Interviewer: A lone arginine stands among the histidines, acidic residues and hydrophobic patches of this site on an archaeal cupin domain-containing protein.

The target sequence is: MNVESLDEHDTPEVLDGVFLTQLAACERMSVQHFRIEPGSVVGDHSHEHEQAGYLFGGSILFTVDGEEHHVEAGDSYVIPGHAVHSAEVTGDEAAVGVELFSPPRTNPPWAEDEDGDAE

The starting minibinder is: NLRAFYLAYYRKQRAELRKLRKKLRKARKAKKTKKTKKAKKKTKKKLRNALFRLWLVDEDEDFIKISKNGFTEERLDAIEAFIDAKIAELEAQ

A model of the two together, with the target as the first chain:
Amino acid sequence: MNVESLDEHDTPEVLDGVFLTQLAACERMSVQHFRIEPGSVVGDHSHEHEQAGYLFGGSILFTVDGEEHHVEAGDSYVIPGHAVHSAEVTGDEAAVGVELFSPPRTNPPWAEDEDGDAE
Amino acid sequence: NLRAFYLAYYRKQRAELRKLRKKLRKARKAKKTKKTKKAKKKTKKKLRNALFRLWLVDEDEDFIKISKNGFTEERLDAIEAFIDAKIAELEAQ
């Protein structure tokens, strides 16, 4: 059984106002914590992964294949694999929740600012 | 359709990456002052965001290897080659 605590992980800012933390994962799925500041947007994208979530705080406007869906704290949602989707935090509170991906997304793509100029 | 979406997406990311690489090269050649250090940090932050946008749409093993390291010219060449290959693959469909 894999247990990962948010406090023991870096919380990188992967886009302006968007903080993602890779948490527990196994063969078929992974868990990611998110915090997205008010007014921040994760623009349109698509991937093979089915993406489920639960929102603990704030509110999000999802656009999924051109259709708008409002999600508030206490709601759960599933975005089908390959759907083109975007997320925008609405209101004046940060959106905080978790997302589960199947298949898993376990390799963080964002690099730390490296220490050196390689010149 | 998804092909058209991905093709537009990768073309946009290629253009942004090329622009940011030019800025980074300029910042690395500039005299080290408070102003030029700040400009370099800002450019590196935008490069990190650009890598994340590539990850959002695809994360095969080759892309993962590309994104693990910092912003050396060798790694940025590999990232551009990855994007070029994705565009070529989509154009051939």
């Amino acid at each position: 059984m894999n247990v990962e605590s948010l406090d023991e992980h870096d919380t990188p800012e992967v886009l302006d106002g968007v903080f993602l933390t890779q948490l527990a994962a196994c063969e078929r799925m992974s868990v990611q914590h998110f915090r997205i500041e008010p007014g921040s947007v994760v623009g349109d994208h698509s991937h093979e992964h089915e993406q489920a979530g639960y929102l603990f705080g704030g509110s999000i406007l999802f656009t999924v294949d051109g259709e708008e869906h409002h999600v508030e704290a206490g709601d759960s949602y599933v975005i089908p694999g390959h759907a083109v989707h975007s997320a925008e935090v609405t209101g004046d509170e940060a959106a905080v929740g978790v997302e589960l991906f199947s298949p898993p997304r376990t390799n963080p793509p964002w690099a730390e600012d490296e220490d050196g100029d390689a010149e | 359709n998804l092909r058209a979406f991905y093709l537009a997406y990768y073309r946009k990311q290629r253009a942004e990456l090329r622009k940011l690489r030019k800025k980074l090269r300029k910042a690395r050649k500039a005299k080290k002052t408070k102003k030029t250090k700040k400009a370099k940090k800002k450019t590196k932050k935008k490069l990190r965001n650009a890598l994340f946008r590539l990850w959002l749409v695809d994360e095969d093993e080759d892309f993962i290897k590309i994104s693990k390291n910092g912003f050396t010219e060798e790694r940025l060449d590999a990232i551009e080659a990855f994007i070029d290959a994705k565009i070529a693959e989509l154009e051939a469909q």

How are edits to the binder judged?

Designer: Each mutant is compared with the parent sequence, the best design so far. Structures and outcomes alike are computed predictions, with no assay behind them.

Interviewer: What happens to binding with Phe5His and Phe52Leu together?

Designer: It is predicted to get far weaker. In the parent sequence, Phe5 in helix 1 rests against target Asp44, His45 and Val84, while Phe52 in helix 2 meets target Val14, Leu15, Leu20 and Trp110. The mutant has no reliable placement, and either edit could be responsible.

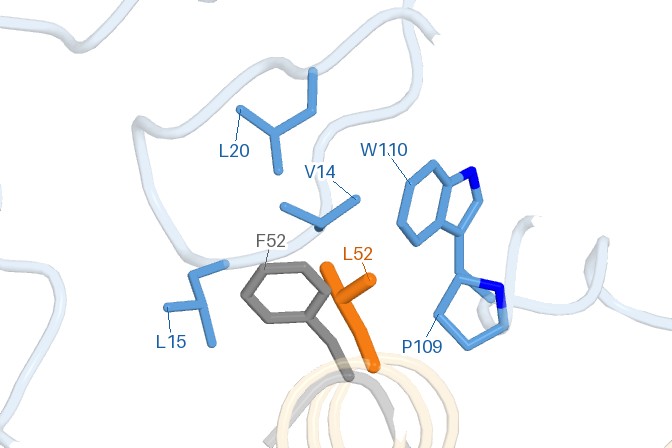
Phe52Leu overlaid on the earlier pose, with the old side chain gray, the new one orange, and target Val14, Leu15, Leu20 and Trp110 blue. In every panel, a dashed line is a polar contact in that particular model; the description keeps to bonds found in a majority of the models.

Interviewer: Is Phe5Leu alone tolerated without loss of affinity?

Designer: No, predicted affinity falls sharply, and no convincing complex forms. Leucine is still hydrophobic, so the surface around target His45 probably needs the broader, flat ring.

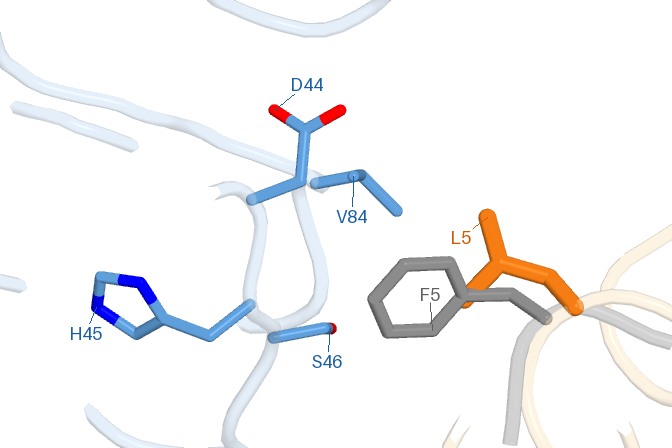
Phe5Leu overlaid on the earlier pose, beside target Asp44, His45, Ser46 and Val84.

Interviewer: True or false: Phe71Lys strengthens binding.

Designer: False; predicted binding is essentially unchanged. This loop phenylalanine touches target Glu114, while lysine finds no lasting partner, so that contact looks dispensable.

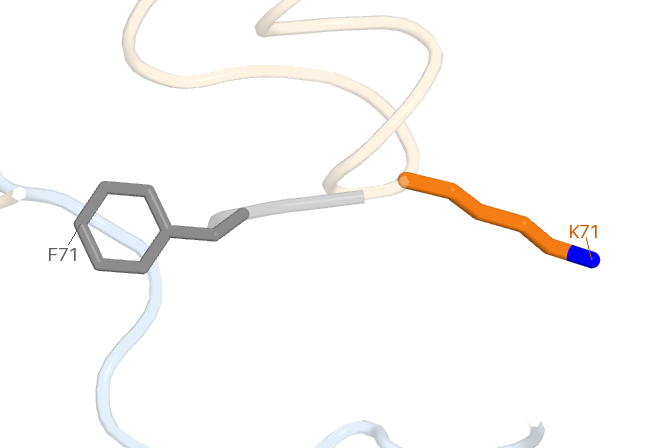
Phe71Lys, with the old binder overlaid on the new pose.

Interviewer: What if we go with Glu59Trp?

Designer: Modelled binding stays about level. The loop glutamate hydrogen-bonds to target His49 and forms a salt bridge with that lone arginine, Arg105. Tryptophan instead lies against target Pro109, which may compensate.

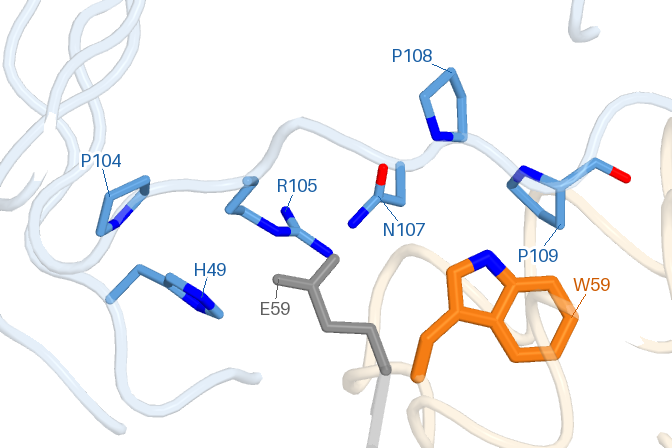
Glu59Trp with target His49, Arg105 and Pro109.

Interviewer: Are Arg48Val and Leu56Val tolerated together?

Designer: No, much of the predicted affinity is lost. In helix 2, Arg48 pairs with target Asp113 and Leu56 leans on target His45. The mutant cannot be placed with confidence. Valine is shorter and suits helices less well, but neither edit can be singled out.

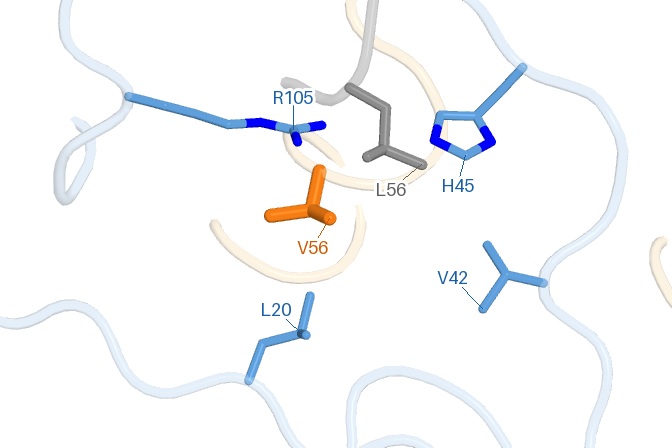
Leu56Val with target Leu20, Val42, His45 and Arg105.

Interviewer: True or false: Phe52Asp strengthens binding.

Designer: False; computed binding is far weaker, with no dependable bound arrangement. Replacing a ring with a charge against the target's hydrophobic Val14, Leu15, Leu20 and Trp110 probably sacrifices packing and makes shedding water costly.

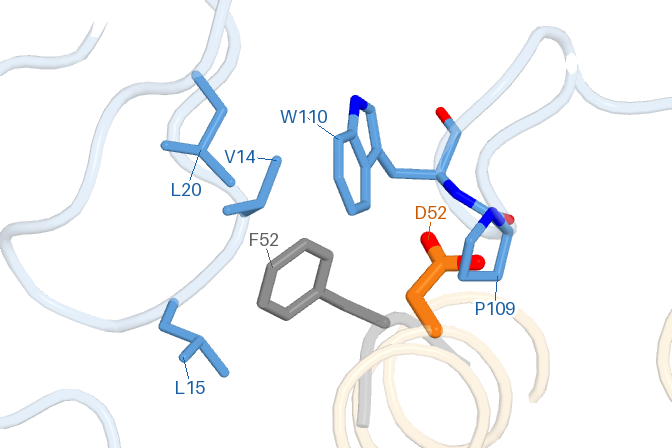
Phe52Asp with target Val14, Leu15, Leu20 and Trp110.

Interviewer: What does Val57Met do to binding?

Designer: Very little, by prediction. This helix 2 position extends its contact from target His45 to Ser46 too. Elsewhere, binder Ile66 gains target Ala111, but binder Tyr6 and Glu59 lose hydrogen bonds, so gains and losses may cancel.

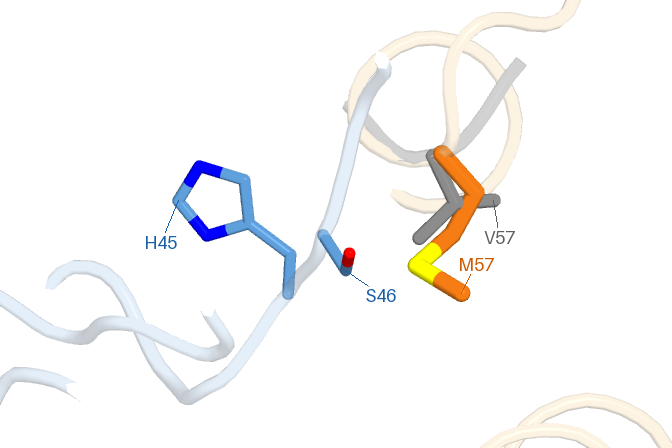
Val57Met with target His45 and Ser46.

Interviewer: Is Glu59Asp tolerated without loss of affinity?

Designer: Yes, and predicted affinity even improves. Aspartate keeps the hydrogen bond to target His49 and the salt bridge to Arg105, though it no longer packs against them. The shorter side chain may give up less freedom on binding. It joins the parent sequence.

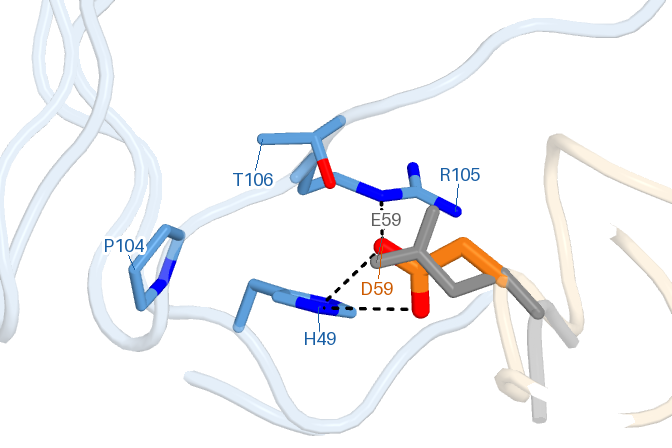
Glu59Asp with target His49 and Arg105.

Interviewer: True or false: Tyr6Leu strengthens binding.

Designer: False; expected binding is about the same. Helix 1 loses its packing and hydrogen bonds with target Ser46, while binder Arg28 gains a salt bridge to target Asp117. Either the tyrosine contributes little or its loss is offset.

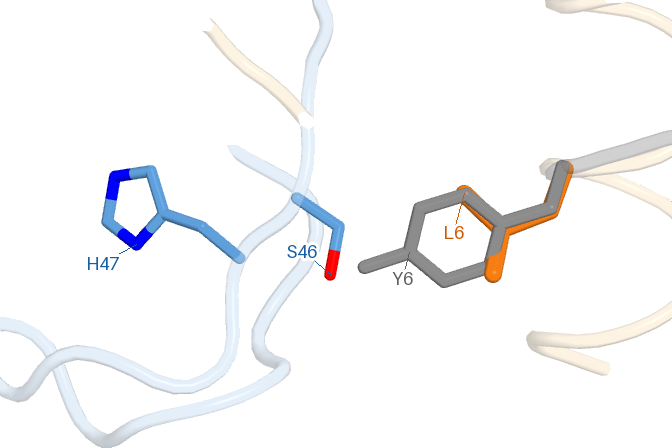
Tyr6Leu with target Ser46 and His47.

Interviewer: What happens with Ile64Asn?

Designer: Predicted binding is roughly unchanged. Both side chains only graze target Thr106 from helix 3, which may be why polarity matters little here.

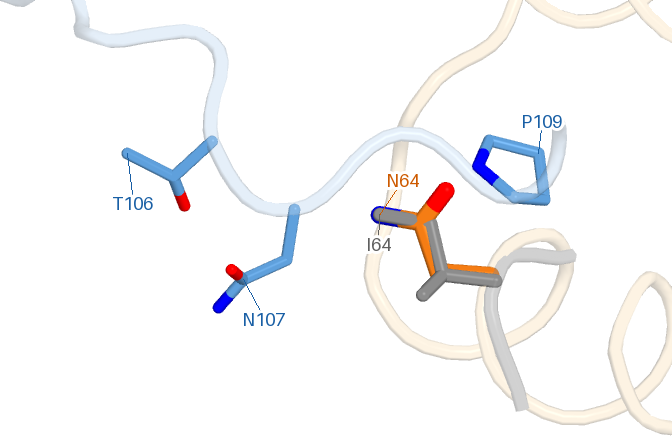
Ile64Asn with target Thr106, Asn107 and Pro109.

Interviewer: Can the binder take Lys41Asn and Gly70Pro without losing affinity?

Designer: Yes, and computed affinity rises, so both carry forward. Position 41 in helix 2 has no stable target contact either way. Loop Gly70 brushes target Glu112, proline holds no steady contact in this model, and binder Thr72 gains target Glu119. Proline might stiffen the loop, but the edits' contributions cannot be separated.

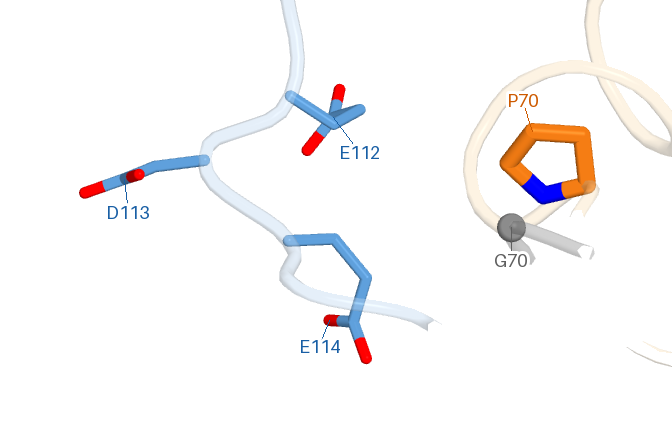
Gly70Pro with target Glu112, Asp113 and Glu114.

Interviewer: True or false: Arg28Phe with Asn49Asp strengthens binding.

Designer: False; predicted binding weakens. Position 49 in helix 2 still touches target Leu15 but now puts a negative charge near target Asp16. Position 28 in helix 1 loses its faint contact with the target's acidic tail, and binder Thr72 leaves target Glu119. Repulsion is plausible, though either edit could contribute.

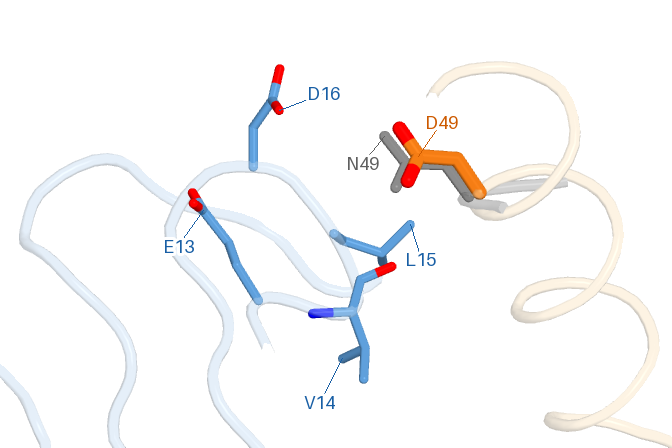
Asn49Asp with target Glu13, Val14, Leu15 and Asp16.

Interviewer: What happens to binding with Asn69Gly?

Designer: Nothing much, in the prediction. The loop's glancing contact shifts from target Glu114 to Asp113. Binder Thr72 loses target Glu119 here too, suggesting that contact matters little.

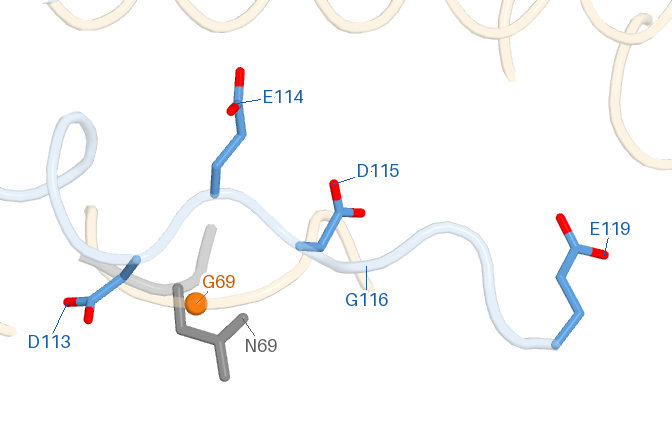
Asn69Gly with target Asp113, Glu114 and Glu119.

Interviewer: Is Asn49Tyr tolerated?

Designer: Yes, and modelled affinity improves. Where asparagine touches only target Leu15, tyrosine spreads across Val14, Leu15 and Asp16 and hydrogen-bonds to that aspartate. Its ring seems to suit the hydrophobic patch and its hydroxyl the acidic edge. It enters the parent sequence.

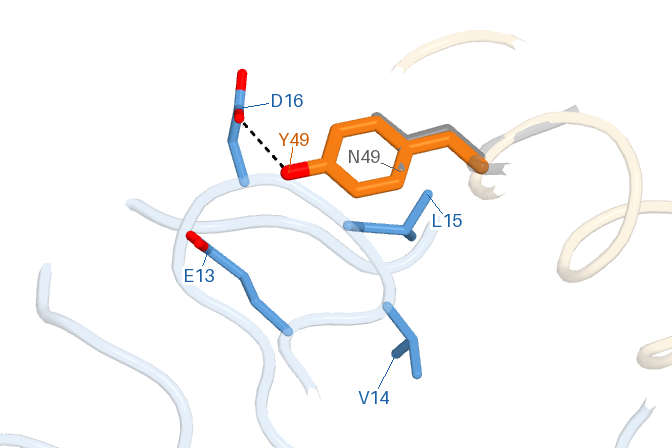
Asn49Tyr with target Glu13, Val14, Leu15 and Asp16.

Interviewer: True or false: Trp55Asp with Ile64His strengthens binding.

Designer: False; predicted binding is far weaker, with no trustworthy placement. Trp55 in helix 2 lies against target Arg105, Pro108 and Pro109, with a backbone hydrogen bond to the arginine, while binder Ile64 touches target Asn107. Since position 64 accepts asparagine, losing the tryptophan is the likelier cause, though unproven.

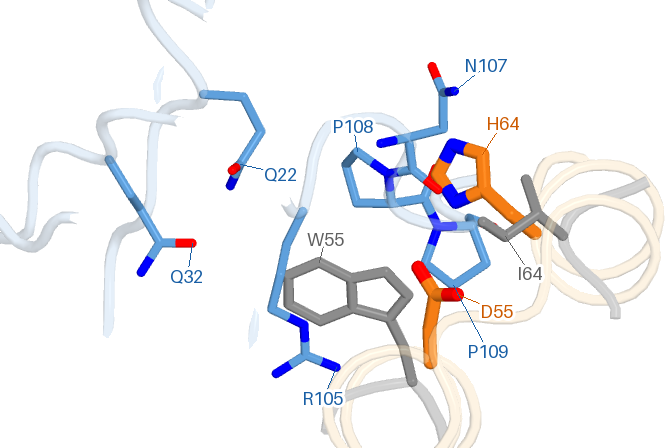
Trp55Asp and Ile64His overlaid on the earlier pose, beside target Arg105, Asn107, Pro108 and Pro109.

Interviewer: What if we go with Lys40Arg and Ile64Ala?

Designer: Computed binding is roughly unchanged. Position 40 in helix 2 loses its salt bridge to target Asp117, while alanine still reaches target Asn107. Neither that bridge nor isoleucine's bulk appears essential.

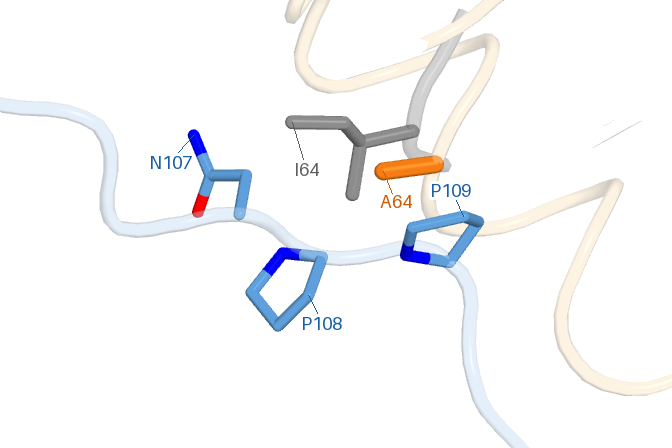
Ile64Ala with target Asn107, Pro108 and Pro109.

Interviewer: Is Asp59Ile tolerated without loss of affinity?

Designer: No, predicted affinity drops. Isoleucine merely skims target His49, losing the hydrogen bond there and the salt bridge to Arg105. Unlike tryptophan, it gains no packing on target Pro109 that might compensate.

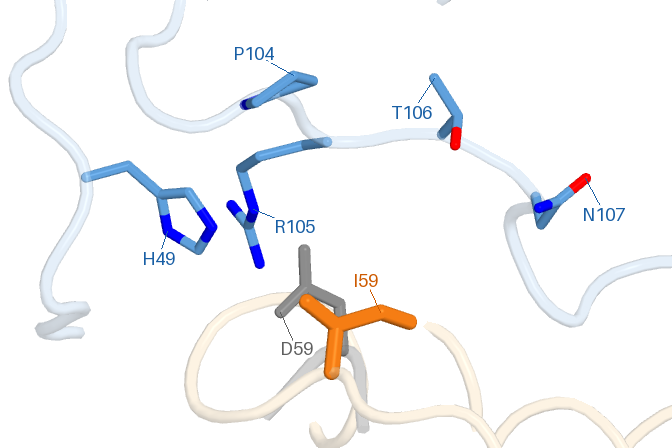
Asp59Ile with target His49 and Arg105.

Interviewer: Which design comes out best?

Designer: The one carrying Lys41Asn, Asn49Tyr, Glu59Asp and Gly70Pro. It is predicted to bind far better than the start, with a confidently modelled interface.

Its sequence is: NLRAFYLAYYRKQRAELRKLRKKLRKARKAKKTKKTKKAKNKTKKKLRYALFRLWLVDDDEDFIKISKNPFTEERLDAIEAFIDAKIAELEAQ

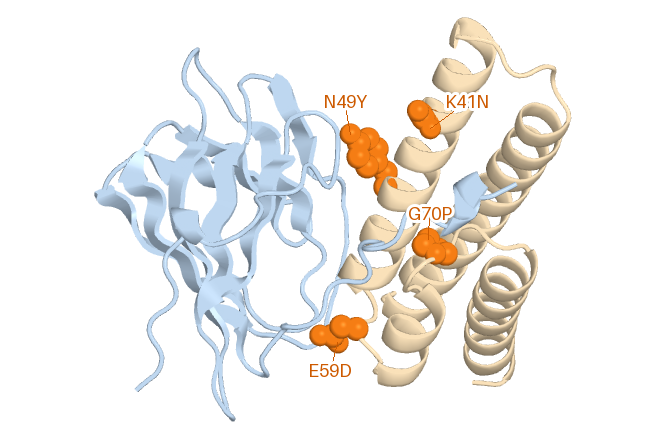
The final complex, with the target pale blue, the binder pale orange, and side chains that differ from the start as orange spheres.

Interviewer: So what does this target want from a binder?

Designer: The predictions favor aromatic side chains: binder Phe5 against target His45 and Val84, Phe52 on the target's Leu15 and Trp110 patch, and Tyr49 reaching target Asp16. They also favor a short acid at binder position 59, facing target His49 and Arg105. Binder Trp55, Arg48 and Leu56 look worth keeping, as do Asn41 and Pro70, though that evidence comes only from paired edits. Binder positions 6, 40, 57, 64, 69 and 71 appear more forgiving.

In the binder, the predictions argue against leucine at 5, aspartate at 52, isoleucine at 59 and, less certainly, an acid at 49 beside the target's Asp16.